Student: What surface does the binder cover on this target, a bacterial phosphonomutase?

Target sequence: MTYSERTRAFAALHNPGTPLVLYNIWDAGSAAALAKAGAQALATGSWSVAAAQGYGDGEDIPLALLLQIVTRITATCDLPLTVDFEGGFAQTPDSLTQNARSLVETGAVGVNFEDQIIGGVGLYSVAEQARRIAAMRAANADYFINARTDLFLKEPDPEKHAGLVDQALERAEAYAHAGASGFFVPGLTDATLISGITAGTPLPVNVMMRGSMSLSAMAKVGVARASYGPAPFAKAMKHLGEAFAGLT

Starting binder: SPMTIKGKTVEELKKMKPNDVMFIAFDILENTTDSKEIAIGQALYMFKRNGPPELEKLLKFSQ

Tutor: Binder helix 2 lies against the target's hydrophobic Trp47, Ala234 and Met237. Helices 3 and 4 cover its stretch from Leu153 to Pro158, while binder Arg49 reaches the target's acidic Asp57, Glu86 and Glu114. All structures and binding effects here come from computation, not measurement. Each variant changes the best binder so far, the incumbent.

Student: Does Phe26Ile increase binding, decrease it or leave it unchanged?

Tutor: It increases predicted binding and becomes the incumbent. On helix 2, phenylalanine rests only against the target's Ala234, whereas isoleucine also meets Trp47, Pro230 and Ala231. An aliphatic side chain may settle into this nonpolar patch more easily than a rigid ring.

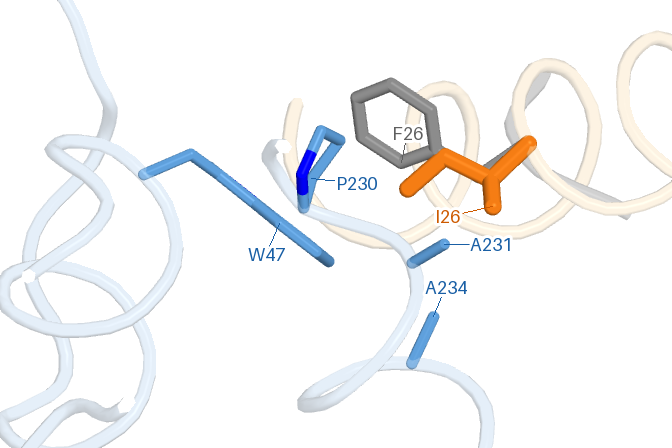
Phe26Ile beside target Trp47, Pro230, Ala231 and Ala234, with the old side chain gray, the new one orange and target residues blue. Here and below, any dashes link polar atoms that lie close in one sampled model; a bond that most other predictions lack is treated as absent in the text.

Student: Is Lys14Arg/Phe47Tyr/Phe61Tyr expected to keep, gain or lose binding?

Tutor: It is likely to gain, and all three substitutions carry forward. Binder positions 14 and 47 make no lasting target contact before or after, and position 61 gives up a glancing touch on the target's Asp157 and Lys160. Binder Met22 picks up target Pro230, but the contacts don't really explain the gain, and no single substitution can take credit.

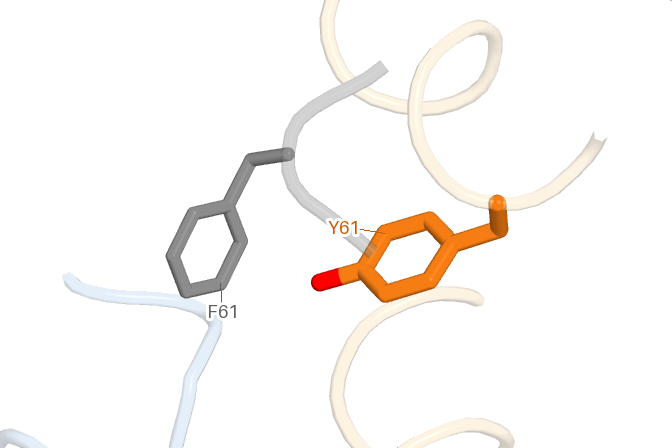
Phe61Tyr, with the old binder laid onto the new pose and no target residue close enough to draw.

Student: Can Glu30Asn out-bind the incumbent?

Tutor: No, it is predicted to fall short. The helix 2 glutamate leans on the target's Ala231, while asparagine only grazes Ala231 and Gly211. Shortening the side chain or removing its charge could be the cost.

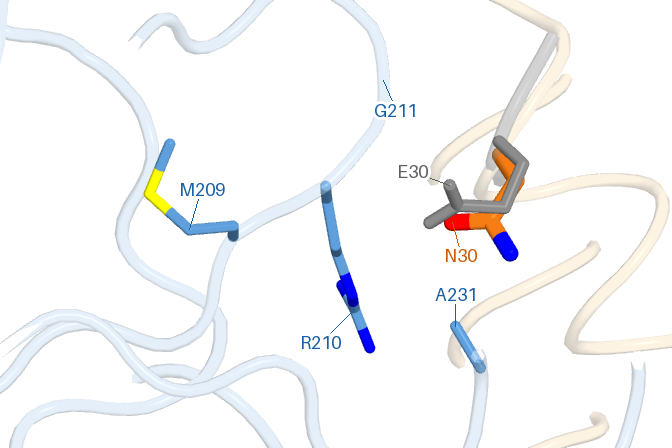
Glu30Asn near target Arg210, Gly211 and Ala231.

Student: How would you classify the effect of Phe23Ile?

Tutor: Predicted binding decreases. The phenylalanine on helix 2 spans the target's Trp47, Ala234 and Met237, and isoleucine holds only Trp47. Being hydrophobic is apparently not enough here without the ring's reach.

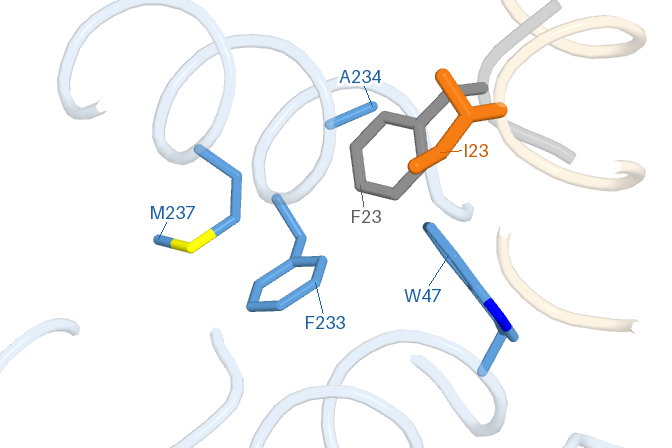
Phe23Ile with target Trp47, Phe233, Ala234 and Met237.

Student: What is expected of Asp27Glu?

Tutor: It should keep about the same binding, so the incumbent stands. Either acid on helix 2 merely brushes the target's Lys238, and the extra length adds no firm contact.

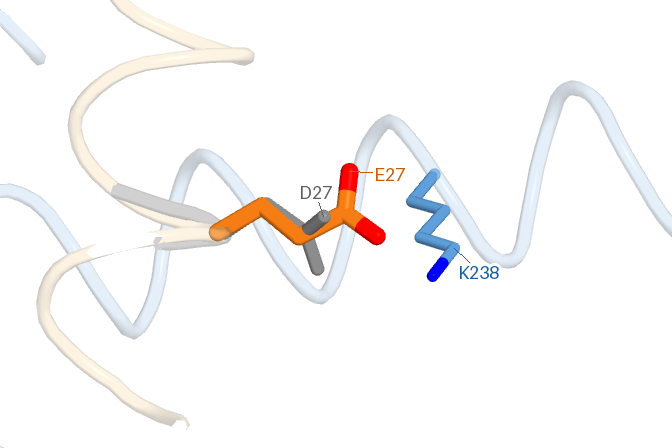
Asp27Glu near target Lys238.

Student: Can Gln42Tyr beat the incumbent?

Tutor: No, its predicted binding is weaker. From helix 3, glutamine hydrogen-bonds to the target's Arg210 and the backbone of Leu153, while nestling against Leu153 and Pro156. Tyrosine keeps that packing and extends it to Gly187 and Arg210, but forms neither hydrogen bond. Polar pairing at this position seems worth more than bulk.

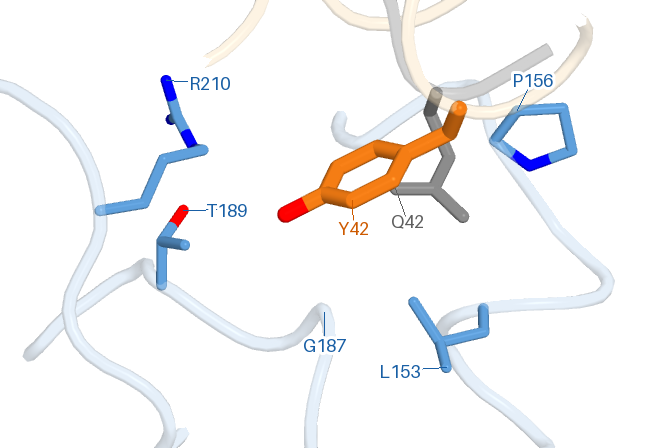
Gln42Tyr among target Leu153, Pro156, Gly187 and Arg210.

Student: Does Glu30Leu raise binding, lower it or leave it alone?

Tutor: It lowers predicted binding. Leucine touches the target's Ala231 just as glutamate does, although binder Ile26 loses its own contact there. With asparagine also worse, the charge may matter, perhaps because target Arg210 and Lys235 are nearby, though no salt bridge appears.

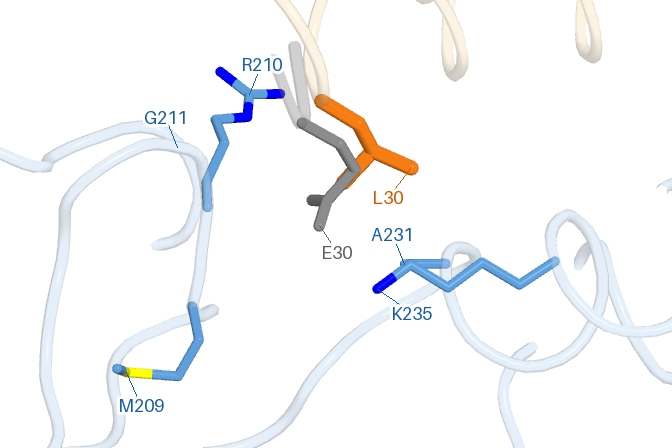
Glu30Leu near target Arg210, Ala231 and Lys235.

Student: Would Phe23Gly/Ile38Leu/Tyr45Arg keep, gain or lose binding?

Tutor: It is likely to lose a great deal. Glycine abandons all of Phe23's hydrophobic packing, and on helix 3, Leu38 lets go of the target's Pro158. Arg45 keeps the tyrosine's contact with target Pro230 and trades Leu153 for Met208, but brings a positive charge close to Arg210. Any of these could contribute.

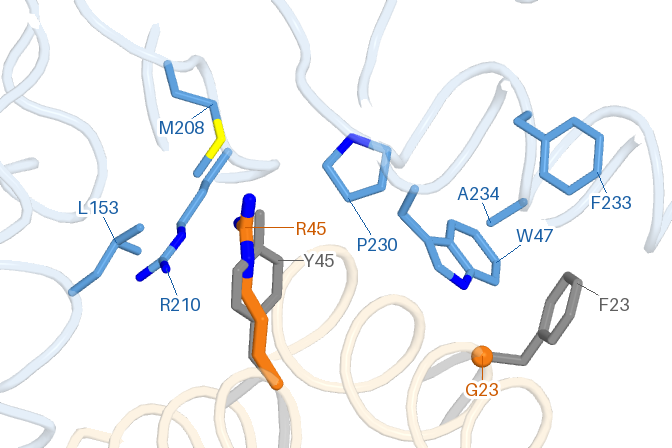
Tyr45Arg and Phe23Gly with target Trp47, Leu153, Met208, Arg210, Pro230 and Ala234.

Student: Can Ile26Leu outdo the incumbent?

Tutor: No, the prediction is a tie, and isoleucine stays. Leucine retains the target's Pro230 but not Trp47, Ala231 or Ala234. Isoleucine's broader packing therefore can't fully explain its advantage over phenylalanine; aliphatic character may count for more.

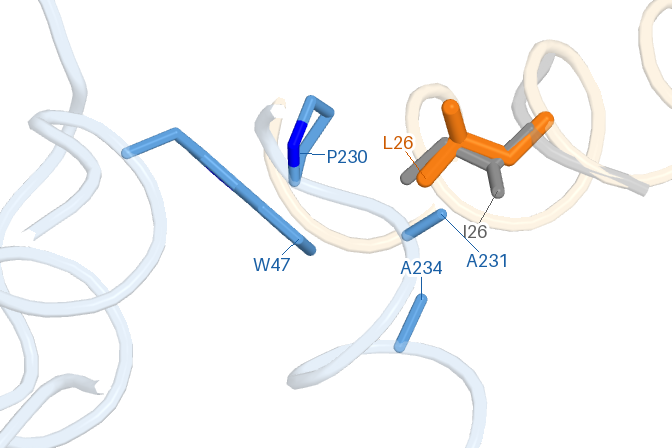
Ile26Leu with target Trp47, Pro230, Ala231 and Ala234.

Student: How do you classify Tyr45Met?

Tutor: Predicted binding is essentially unchanged, so tyrosine remains. Its ring lies against the target's Leu153 and Pro230, while methionine finds no stable partner. New contacts elsewhere, including a salt bridge from binder Glu54 to target Lys154, might compensate.

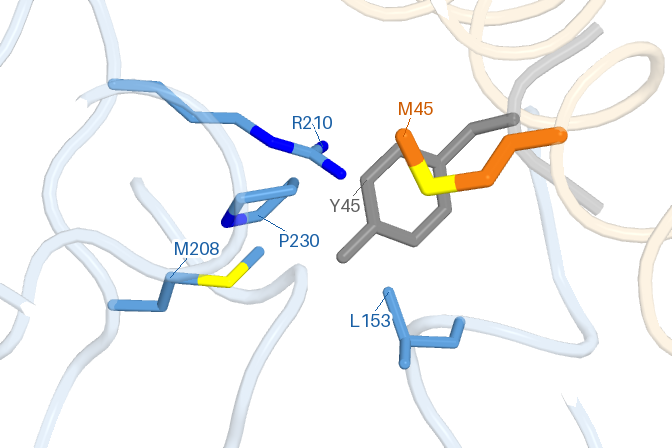
Tyr45Met near target Leu153, Met208, Arg210 and Pro230.

Student: What is the outlook for Phe23Asn/Leu29Gln/Asn50Asp?

Tutor: A large loss of binding is expected. Small, polar Asn23 only skims the target's Trp47 and Ala234. Gln29 preserves leucine's packing on target Arg210 and adds a backbone hydrogen bond with Gly211, while Asp50 turns a faint contact with target Lys154 into a salt bridge. Losing Phe23 is the natural suspect, but this variant doesn't isolate it.

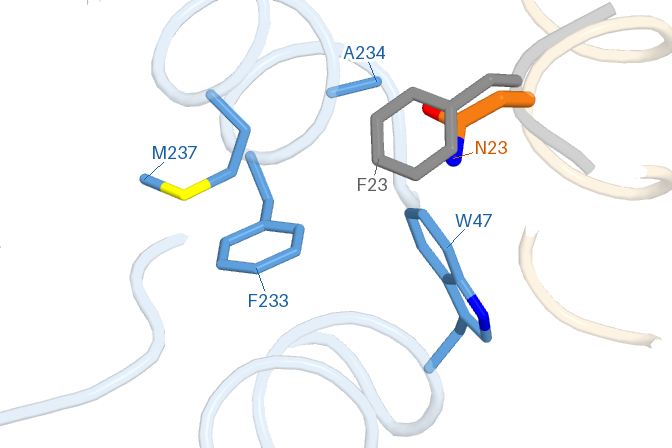
Phe23Asn with target Trp47, Phe233, Ala234 and Met237.

Student: Can Gln42Thr bind better than the incumbent?

Tutor: No, it is predicted to draw level, and glutamine stays. Threonine misses the backbone of target Leu153, yet still sits against Leu153 and Pro156 and hydrogen-bonds to Arg210. Set beside tyrosine, that suggests the Arg210 bond is the more valuable one.

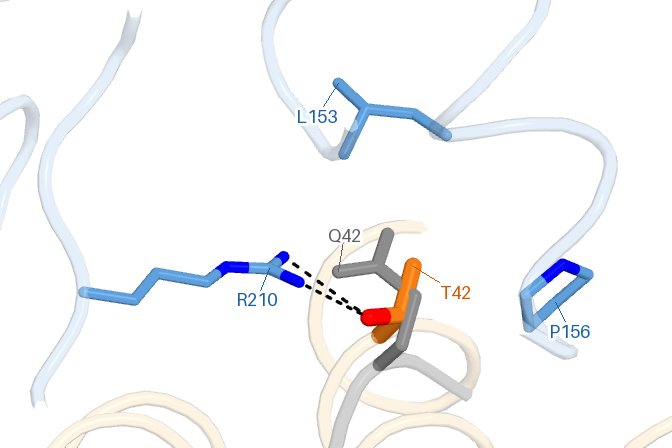
Gln42Thr with target Leu153, Pro156 and Arg210.

Student: Is binding increased, decreased or unchanged with Asn50Asp alone?

Tutor: About unchanged in the prediction, so it isn't adopted. The helix 3 asparagine hardly reaches the target's Gln116 and Lys154, and aspartate forms a salt bridge with Lys154. Water may compete with that pairing. The tie also points to positions 23 and 29 for the earlier triple variant's loss.

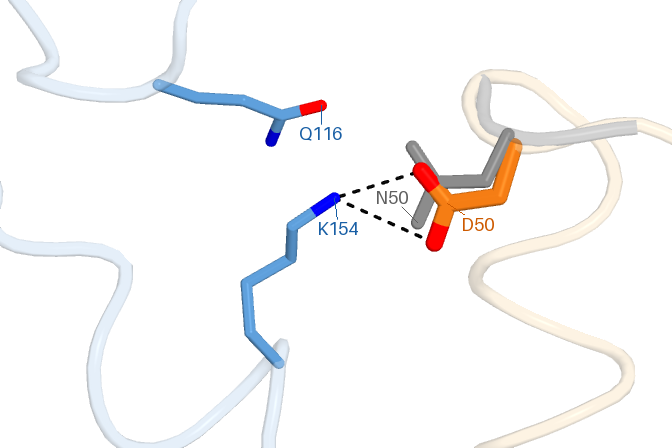
Asn50Asp near target Gln116 and Lys154.

Student: Should Glu30Trp keep, gain or lose binding?

Tutor: It is likely to lose. Tryptophan goes beyond the target's Ala231 to Met208, Arg210 and Pro230, and hydrogen-bonds to the Met209 backbone, though binder Met22, Lys48 and Arg49 each shed a contact. Every uncharged replacement tried here fares worse, which is consistent with a preference for the acid.

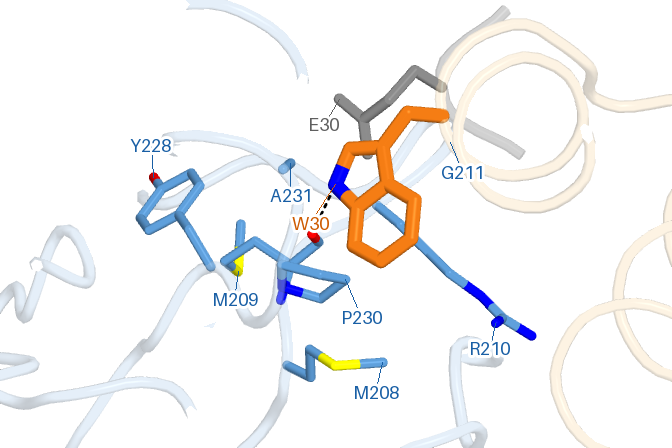
Glu30Trp among target Met208, Met209, Arg210, Pro230 and Ala231.

Student: Can Ala43Val out-bind the incumbent?

Tutor: Yes, by prediction it can, and it becomes the new incumbent. Alanine on helix 3 scarcely reaches the target's Pro156, whereas valine sits against its ring. The added methyl groups probably fill a small nonpolar gap.

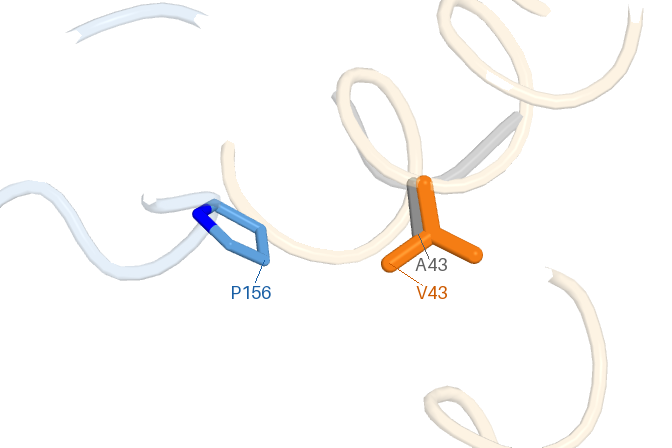
Ala43Val beside target Pro156.

Student: How would you classify Ala39Glu/Lys48Gln/Arg49Trp?

Tutor: As a decrease in predicted binding. All three lie on helix 3. Glu39 keeps alanine's contact with target Pro156 but puts an acid beside Asp157. Gln48 loses lysine's salt bridge to target Asp57 and its packing on target Trp47. Trp49 hydrogen-bonds to that aspartate and touches Gln116 and Leu153, but gives up arginine's salt bridges to the target's acidic cluster. Poorer charge matching is a plausible cause, though the shares can't be separated.

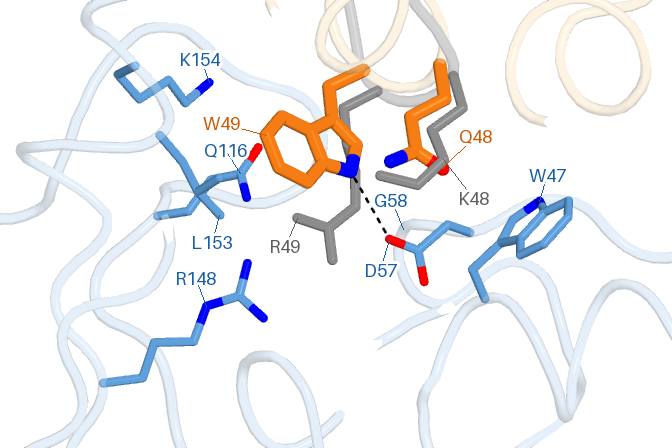
Arg49Trp and Lys48Gln with target Trp47, Asp57, Gln116 and Leu153.

Student: Is Lys60Asp expected to keep, gain or lose binding?

Tutor: It is likely to keep it, leaving the incumbent in place. The helix 4 lysine sits near the like charge of the target's Lys160. Aspartate removes that pairing but makes no contact of its own, so the repulsion was probably mild.

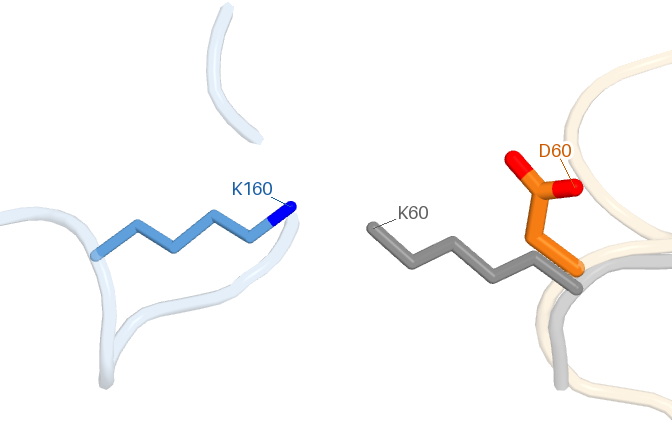
Lys60Asp near target Lys160.

Student: Can Asn50Pro surpass the incumbent?

Tutor: No, it is predicted to fall far short. Asparagine only brushes the target's Lys154, while proline meets target Gly58 and makes a backbone hydrogen bond with Gly119. Binder Met22, Ser35 and Lys48 each lose a contact. Since aspartate is tolerated, proline's rigid ring and missing amide hydrogen may distort the end of helix 3.

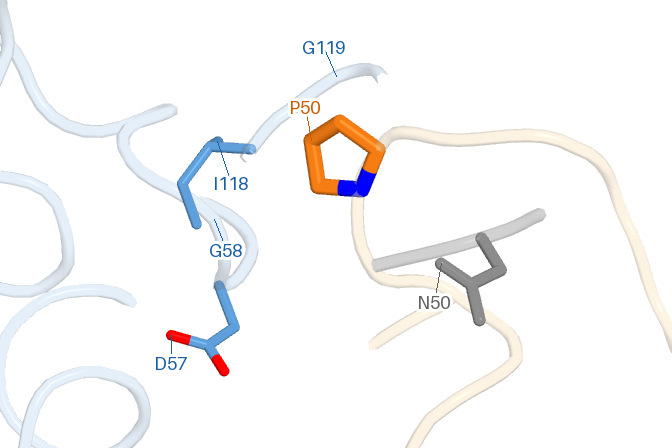
Asn50Pro near target Asp57, Gly58, Ile118 and Gly119, with the old binder laid onto the new pose.

Student: Which design is best overall?

Tutor: The one carrying Lys14Arg/Phe26Ile/Ala43Val/Phe47Tyr/Phe61Tyr. Its modelled interface is confident, and it is predicted to bind far better than the start.

Final binder: SPMTIKGKTVEELRKMKPNDVMFIAIDILENTTDSKEIAIGQVLYMYKRNGPPELEKLLKYSQ

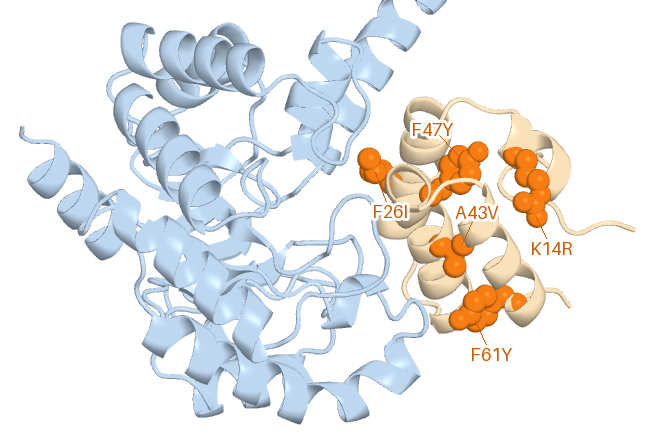
The whole final complex, with the target pale blue, the binder pale orange and side chains that differ from the start as orange spheres.

Student: So what does this target want from a binder?

Tutor: On helix 2, the predictions favor phenylalanine at 23 across the target's Trp47, Ala234 and Met237, isoleucine or leucine at 26 by Pro230, and glutamate at 30. Binder Asn19 and Met22 also hold target Trp47, though neither is varied.

On helix 3, they favor valine at 43 against the target's Pro156, and glutamine or threonine at 42 to hydrogen-bond with Arg210. Binder Lys48 and Arg49 look worth keeping opposite the target's acids, although they are only replaced as part of a group. Binder positions 27, 45 and 60 tolerate some change.

The predictions argue against shrinking position 23, putting the tested aromatics at 26, 30 or 42, removing the charge at 30, or placing proline at 50. Extra contacts alone are no assurance of better predicted binding.